Designing a minibinder against a MarR-type protein

The target is an HTH MarR-type domain-containing protein from Candidatus Pelagibacteraceae, and the sequence may represent just one domain of it. The site is mostly helical and edged by loops, with hydrophobic side chains lying among charged and polar ones.

Target sequence: MSILLKSHASQKLKSKSNISEEFLPDKKKIDIKTFSSKVLTDLYKFSLSKNKLIRFFFSSRLHLILILEIVNAKNNENSFEYLCEKIDKQLGKRTTIQKILNDAIKIGLISKVPSKKDKRIKYFSATNEFTDAIETWILQKN

Starting minibinder, 65 residues: NEKEEIEEEFEEKIEKLQENKEETIERLRKAGAPKKTIRRIEIIYKAAEYLAAMDFLEALAEEEQ

Predicted complex (target, then binder):
């Protein structure tokens, strides 16, 4: 309680959001240039990774967003039609999305599963192999 | 100016993403969520941070054009 106020109150802080800022990890808040440079370096490194799942995931903005939408699916009802509606059309056309999904299945990044509620609907799910492969990236410090 | 505005938007977005991540993970841990569920949240937020950085870098590049 007082340690937050003490740090900011020492000089000239303006708002409660600034007070909260002092207790956040410095690396995140202090240097957006360093963080963005690290991200750019990571994107180049991962797109050339020897691990085919990592390389595929980082191969384009569309790959990243599409696979993220699959990972984020809370009710496991992210069908092909849902994904085509969710993805900005300037980012990717329907045929491109279908090719990416098919390739992702082929390499074992995602699987296609019938919905329990309606077996006519198929949805996509990330495999344990994929989530294990990116665990190092998840745990690395920024 | 335009560059400062782009930088401020990016900084705010990263800060909000980190706050939301911490709140979400804490709620899930208190609810006894499986480790796999926590990992999915970590993937989502890290990817969101990387996407925000890509948007930021693109916005800066366009400003230089």
């Amino acid at each position: 309680m007082s340690i937050l106020l003490k740090s900011h109150a020492s000089q000239k802080l303006k708002s409660k959001s600034n007070i909260s800022e002092e207790f956040l990890p410095d690396k995140k808040k202090i240097d957006i240039k360093t963080f963005s440079s690290k991200v750019l370096t990571d994107l180049y490194k991962f797109s050339l990774s020897k691990n085919k799942l990592i390389r595929f995931f980082f191969s384009s903005r569309l790959h990243l967003i599409l696979i993220l939408e699959i990972v984020n699916a809370k009710n496991n009802e992210n069908s092909f039609e849902y994904l085509c509606e969710k993805i900005d059309k300037q980012l990717g056309k329907r045929t491109t999305i279908q090719k990416i999904l098919n390739d992702a299945i082929k390499i074992g990044l995602i699987s296609k599963v019938p919905s329990k509620k309606d077996k006519r609907i198929k949805y996509f799910s990330a495999t344990n192999e994929f989530t294990d492969a990116i665990e190092t990236w998840i745990l690395q410090k920024n | 100016n335009e560059k400062e505005e782009i930088e401020e938007e990016f900084e705010e977005k990263i800060e909000k993403l980190q706050e939301n991540k911490e709140e979400t993970i804490e709620r899930l841990r208190k609810a006894g969520a499986p480790k796999k569920t926590i990992r999915r949240i970590e993937i989502i937020y890290k990817a969101a941070e990387y996407l925000a950085a890509m948007d930021f870098l693109e916005a800066l590049a366009e400003e230089e054009q």

The binder meets the site with two helices, chiefly the second. All structures and changes in binding here are computed, and none is measured. Substitutions are always in the binder. Each mutant is made from the current lead, initially the starting design, and is set aside unless it takes over that role.

1. How does E11A/M54F change affinity for the target? Prediction: it probably lowers it sharply. Binder Glu11, in the first helix, rests against target Ile32, while Met54, in the second, lies against target Leu43 and Arg61. The mutant shortens one side chain and stiffens the other, and it cannot be placed reliably on the target, so neither substitution can be singled out.

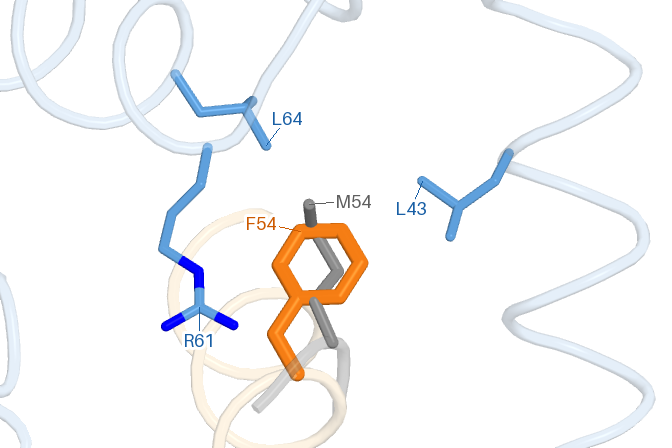
M54F near target Leu43, Arg61 and Leu64, with the old side chain gray, the new one orange and target residues blue. Only one of the repeated predictions is pictured each time, with dashes for its possible hydrogen bonds; the text counts only contacts that most of the models share.

2. Is binding better after K36S/A47W, or not? Prediction: no, it is far worse. Binder Lys36 only grazes target Asn128, but Ala47 sits against target Leu68 in the middle of the interface. No dependable complex emerges, plausibly because a bulky indole cannot fit where a methyl group does.

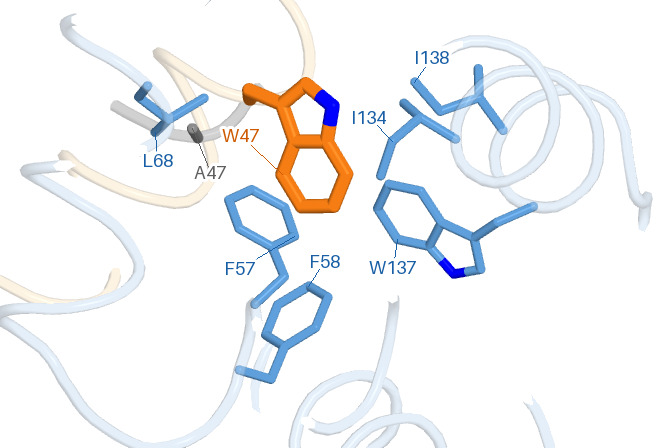
A47W among target Leu68, Ile134 and Trp137.

3. How would binding shift if the binder took on Y50F/E58D? Prediction: it would likely weaken greatly. Binder Tyr50 contacts target Val39 and hydrogen-bonds to target Asp42, Trp137 and Gln140, while Glu58 forms a salt bridge with target Arg61. Phenylalanine lacks the hydroxyl and aspartate has less reach. Either might matter, and the mutant's position is too uncertain to tell.

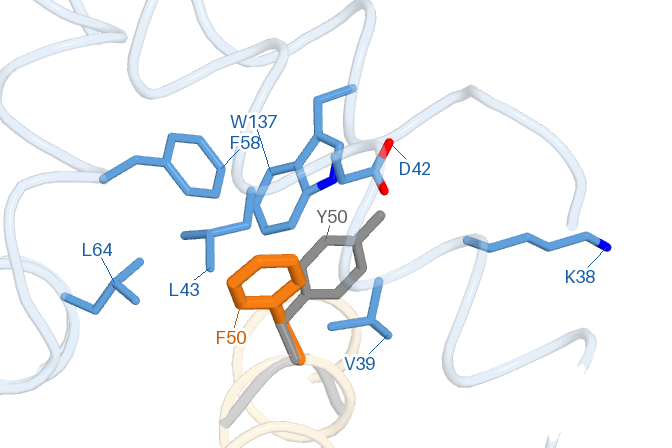
Y50F beside target Val39, Asp42 and Trp137.

4. Does A47G/M54F give better affinity than the current lead has? Prediction: yes, and this mutant becomes the current lead. Gly47 only brushes target Leu64, Leu68 and Trp137, while Phe54 keeps methionine's partners, target Leu43 and Arg61. Removing the methyl may let the helix settle closer, or the ring may fill its space better. Phe54 is evidently acceptable here, which casts suspicion on E11A in mutant 1.

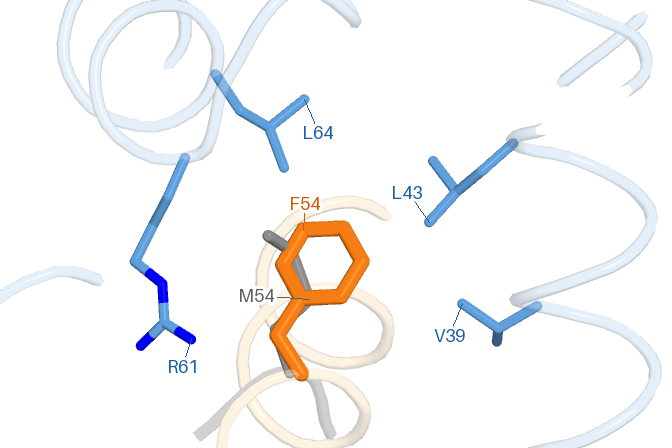
M54F with target Val39, Leu43, Arg61 and Leu64.

5. Does E23K/L51R raise, lower or preserve binding? Prediction: it lowers it greatly. Binder Glu23 has no lasting contact with the target, whereas Leu51 nestles against target Leu64 and Ile65. The model finds no convincing fit, probably because arginine brings a charge into that hydrophobic patch, near the positive target Arg61.

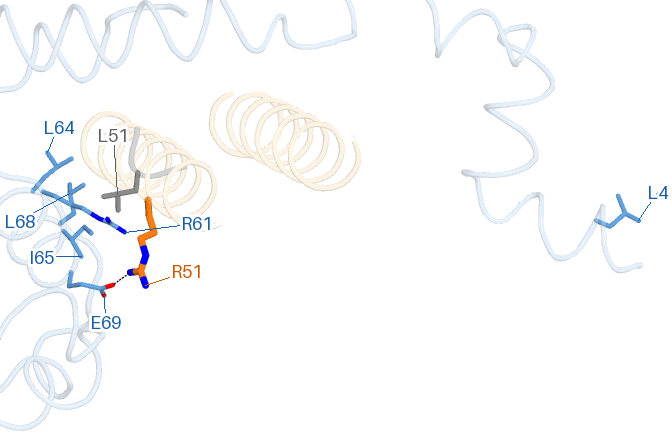
L51R near target Arg61, Leu64 and Ile65.

6. Would E19A/E58D count as affinity-maturing? Prediction: no, affinity stays about flat. Binder position 19 is off the interface with either residue, and Asp58 preserves the salt bridge to target Arg61. The shorter acid appears sufficient, which points to the missing Tyr50 hydroxyl as the trouble in mutant 3.

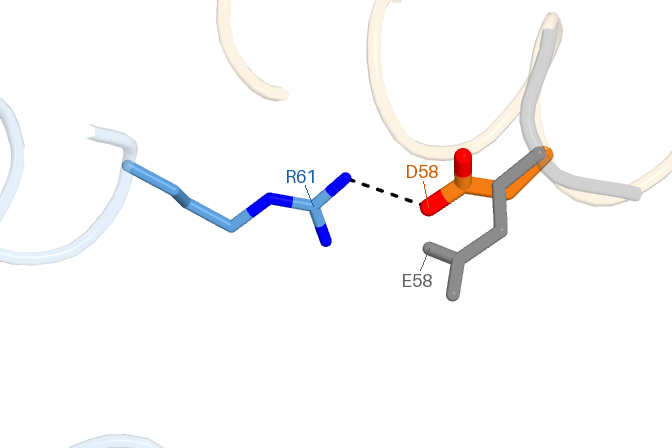
E58D opposite target Arg61.

7. How does E7D/K36E change affinity? Prediction: it probably leaves it about unchanged. Binder Asp7 leans on target Ile32 as glutamate does, and Glu36 gives up only a glancing touch with target Asn128. Binder Phe54 adds contacts with target Val39 and Leu64, to no evident benefit.

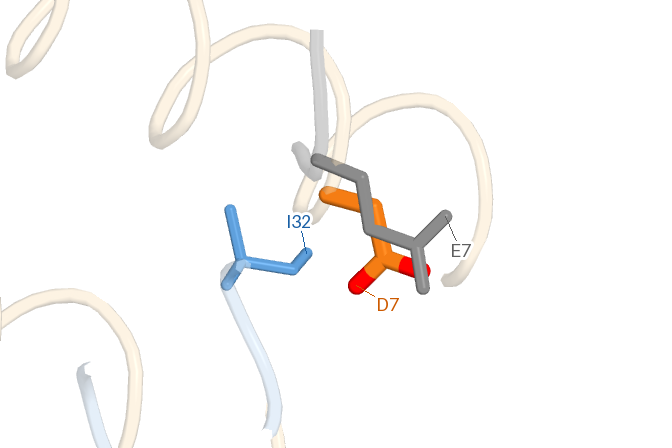
E7D beside target Ile32.

8. Is binding better after Y45F/E49A, or not? Prediction: no, it is much worse. Binder Phe45 keeps tyrosine's contact with target Ile3, but Ala49 hardly reaches target Phe35, which Glu49 lies against. A charged residue can pack through its carbon chain, and losing that cover may be the cost, though the tyrosine hydroxyl disappears too.

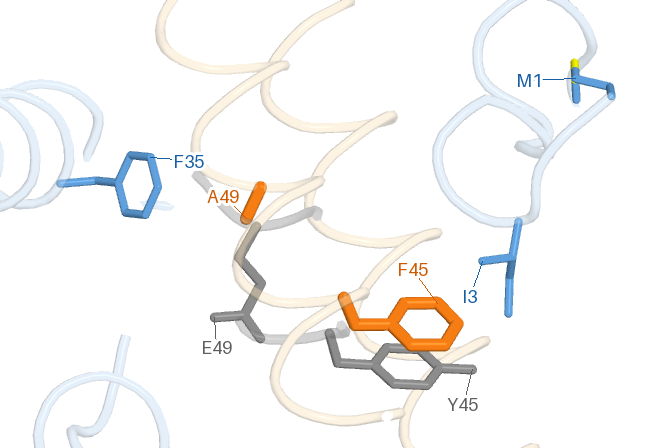
Y45F/E49A with target Met1, Ile3 and Phe35.

9. How would binding shift with K13R/E15L? Prediction: it would probably strengthen, making this the current lead. Binder position 13 stays clear of the target. Where Glu15 just skims target Ile30, Leu15 packs against it and target Lys28, and binder Glu11 gains a hydrogen bond to the Ile30 backbone. A nonpolar side chain seems to suit this loop, although its effect is not isolated.

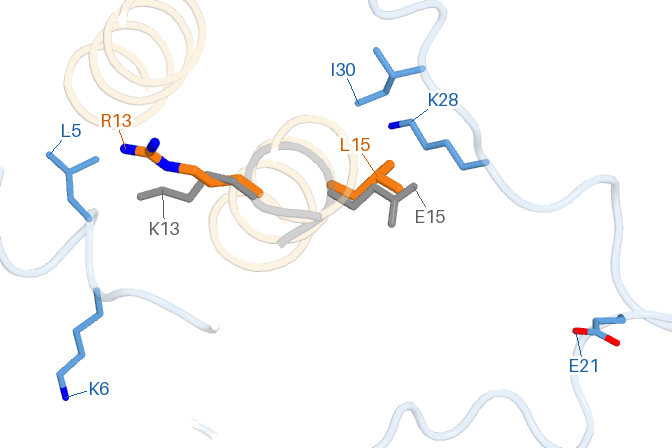
K13R/E15L with target residues including Lys28 and Ile30.

10. Does E11S/R13H give better affinity than the current lead has? Prediction: no, poorer affinity. Binder Ser11 keeps the hydrogen bond to the target Ile30 backbone but loses contact with target Ile32, and His13, like arginine, has no steady partner. Binder Phe56 and Leu57 also leave target Ser36. Glutamate's length may therefore matter alongside its hydrogen bond.

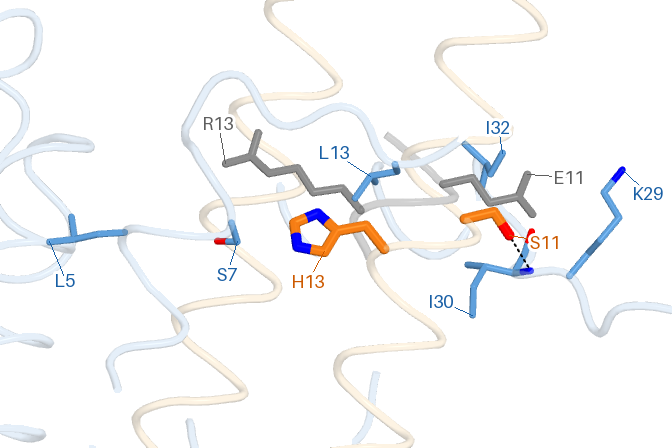
E11S/R13H with target residues including Ile30 and Ile32.

11. Does R39K/Y50E raise, lower or preserve binding? Prediction: it lowers it steeply. Binder Arg39 pairs with target Glu135, and lysine at least retains the charge. Glu50, however, removes a ring lodged among target Val39, Phe58 and Trp137 and offers an acid to target Asp42. Lost packing and repulsion could explain why no credible complex forms.

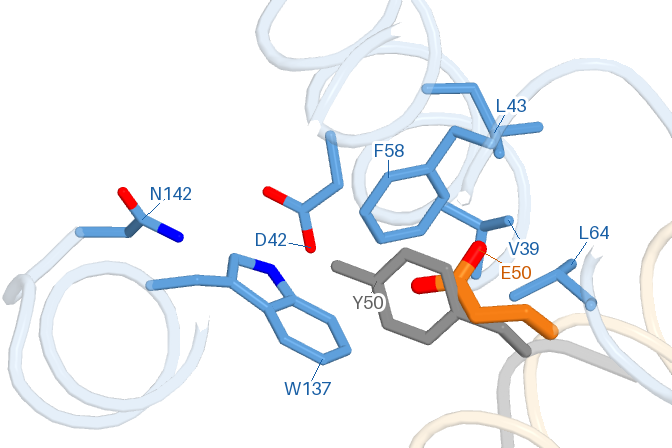
Y50E among target Val39, Asp42, Phe58 and Trp137.

12. Would E7G/E11P count as affinity-maturing? Prediction: no, it erodes affinity severely. Binder Gly7 nearly loses touch with target Ile32. Pro11 contacts target Ile30 and Ile32 but forfeits the hydrogen bond to the Ile30 backbone. Glycine and proline both tend to destabilize helices, so the first helix itself may suffer.

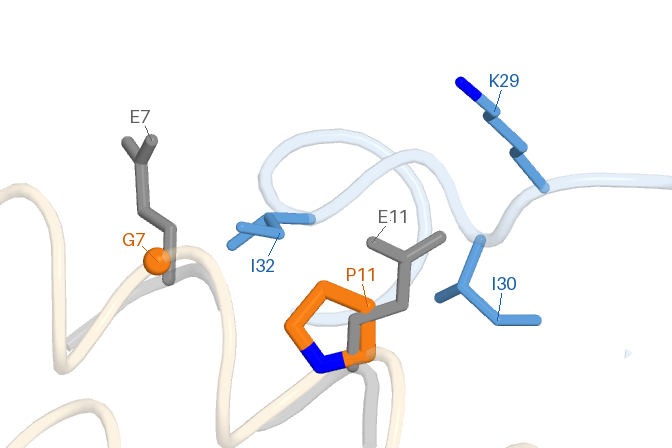
E7G/E11P beside target Lys29, Ile30 and Ile32.

13. How does Y50W/F56V change affinity? Prediction: it probably lowers it by a wide margin. Binder Trp50 finds hydrophobic partners, including target Phe57, Leu64 and Ile138, but makes none of tyrosine's hydrogen bonds. Val56 keeps target Ile32 and loses Ser36. The binder shifts, and its Lys46 releases the target Trp137 backbone. Extra bulk apparently cannot replace the polar network.

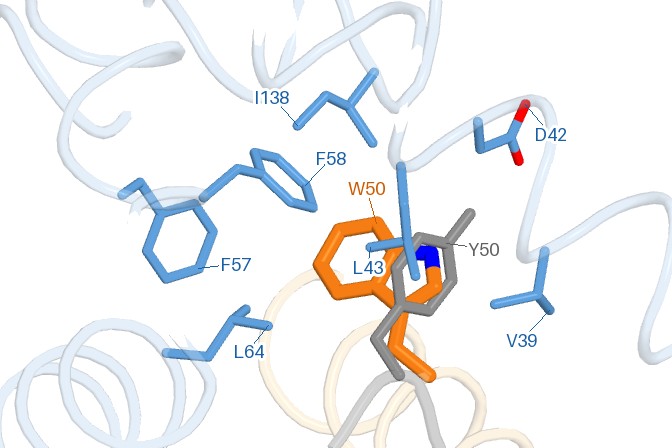
Y50W among target Val39, Asp42, Phe57, Leu64 and Ile138.

14. Is binding better after Y45R/L57V, or not? Prediction: no, it is worse. Binder position 45 has no persistent contact in either design, while the shorter Val57 no longer reaches target Ser36. Binder Glu11 also loses its hydrogen bond to target Ile30 and approaches the like-charged target Asp31. These losses may outweigh a new salt bridge from binder Glu7 to target Lys33.

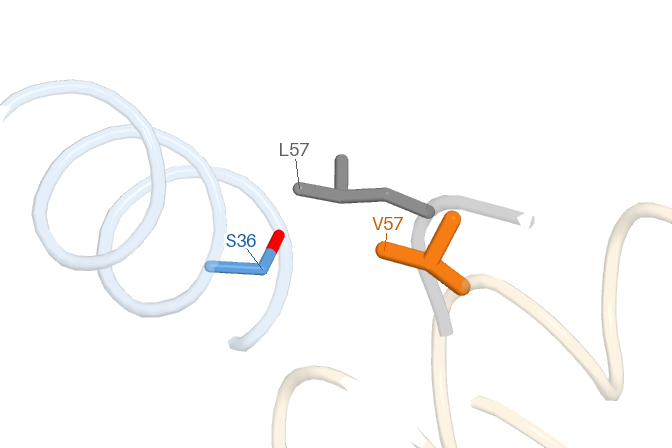
L57V near target Ser36.

15. How would binding shift with E7Y/I44W? Prediction: it would likely weaken a great deal. Binder Tyr7 still touches target Ile32. Trp44 keeps target Asn72 but trades Met1 and Val71 for Leu68, and binder Tyr50 loses target Phe58. Crowding by the indole is possible, but these modest changes do not fully explain so large a predicted drop.

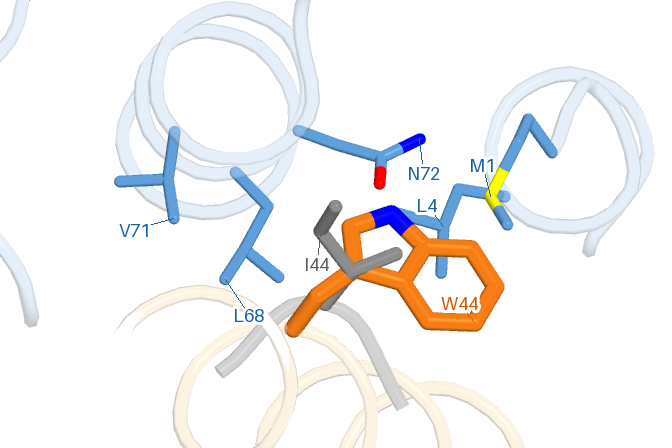
I44W near target Leu68, Val71 and Asn72.

16. Does I43L/F56Y give better affinity than the current lead has? Prediction: no, poorer affinity. Binder Leu43 retains target Val71 and Ile134 but exchanges Thr131 and Ile138 for Leu68. Tyr56 moves from target Ile32 and Ser36 to Leu40. The binder repositions, pulling its Phe10 off target Ile32 and Phe35, which suggests that even conservative substitutions can upset the fit of both helices.

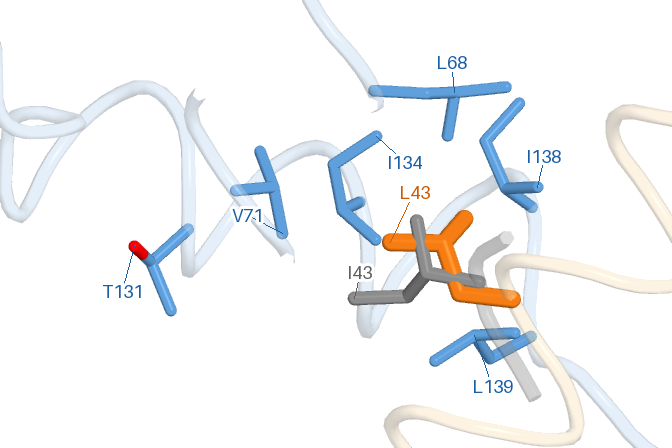
I43L among target Leu68, Val71, Ile134 and Ile138.

17. Does L51Y/D55Q raise, lower or preserve binding? Prediction: it lowers it heavily. Tyrosine puts a large, polar-tipped ring where binder Leu51 meets target Leu64 and Ile65, and glutamine removes the charge that pairs binder Asp55 with target Arg61. Either could be responsible, since the mutant yields no trustworthy arrangement to inspect.

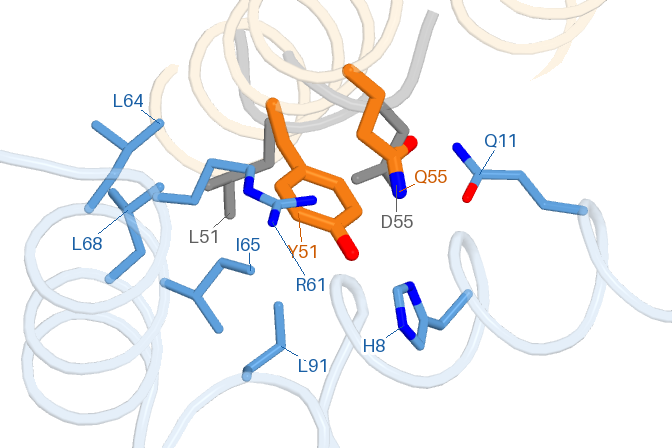
L51Y/D55Q near target Arg61, Leu64 and Ile65.

18. Would K16R/A53V count as affinity-maturing? Prediction: yes, it matures affinity, and the mutant becomes the current lead. Binder position 16 remains out of contact. Ala53 touches only target Val39, whereas Val53 also reaches target Phe35 and Ser36. Two added methyl groups probably fill spare room, offsetting losses that include the hydrogen bond from binder Tyr50 to target Gln140.

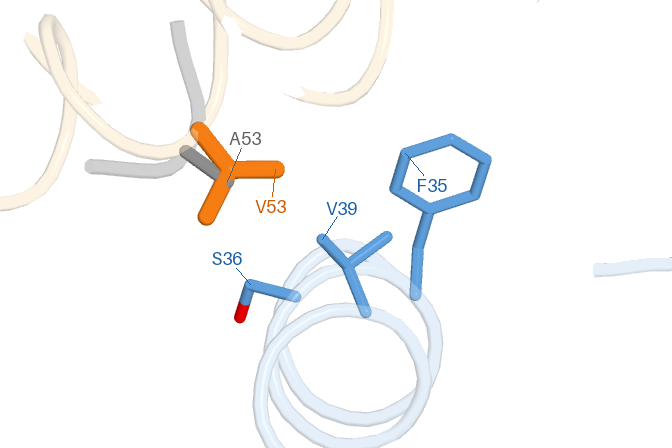
A53V against target Phe35, Ser36 and Val39.

19. How does F56A/E58I change affinity? Prediction: it probably lowers it drastically. Binder Ala56 touches target Ile32 in place of Ser36, and Ile58 cannot form the salt bridge to target Arg61. Binder Glu11 also loses target Ile30 and Ile32. Removing a ring and a charge together plausibly loosens this end of the second helix.

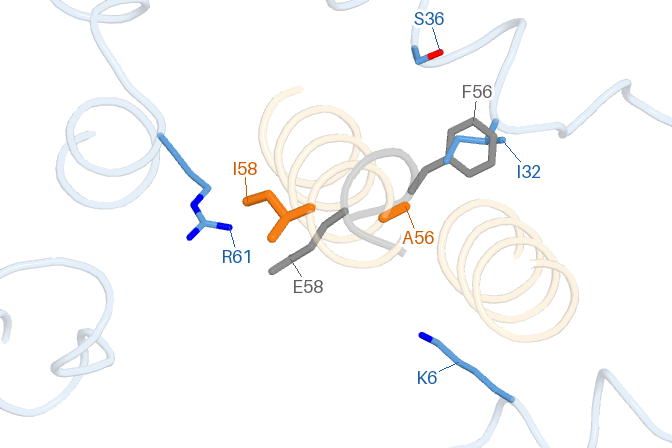
F56A/E58I with target Ile32, Ser36 and Arg61.

The best design overall is mutant 18, which carries K13R/E15L/K16R/A47G/A53V/M54F. Its interface is modelled with confidence, and it is predicted to bind far better than the starting design.

Final sequence: NEKEEIEEEFEERILRLQENKEETIERLRKAGAPKKTIRRIEIIYKGAEYLAVFDFLEALAEEEQ

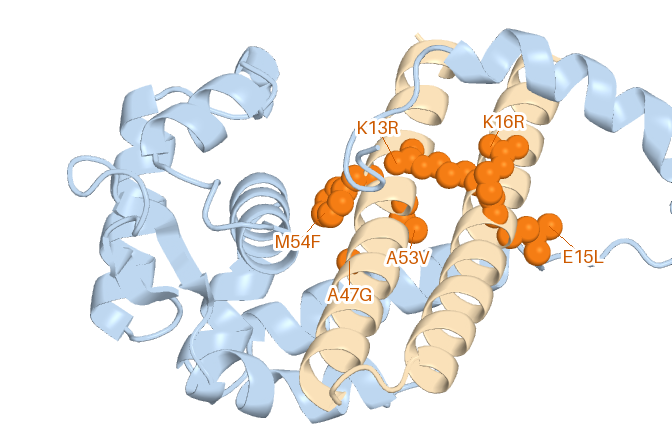
The final complex, with the target pale blue, the binder pale orange and side chains that differ from the start as orange spheres.

What does this target want from a binder? Because substitutions come in pairs, the preferences at single positions are inferences. The predictions favor a closely fitted second helix centered on Tyr50, whose ring packs while its hydroxyl can bond to target Asp42 and Trp137. Around it they favor aliphatic binder residues at 43, 44 and 51, facing target Val71, Ile134, Leu64 and Ile65, with a tiny residue at 47, valine at 53, phenylalanine at 54 and 56, and leucine at 57.

At the margins, they favor keeping binder acids at 55 and 58 for target Arg61, Arg39 for target Glu135, and Glu49 over target Phe35. On the first helix, Phe10, Glu11 and Leu15 suit the target stretch from Lys28 to Phe35. The predictions argue against replacing Tyr50, putting tryptophan at 44 or 47, putting arginine or tyrosine at 51, removing the acids that face target Arg61, and placing helix breakers at 7 and 11.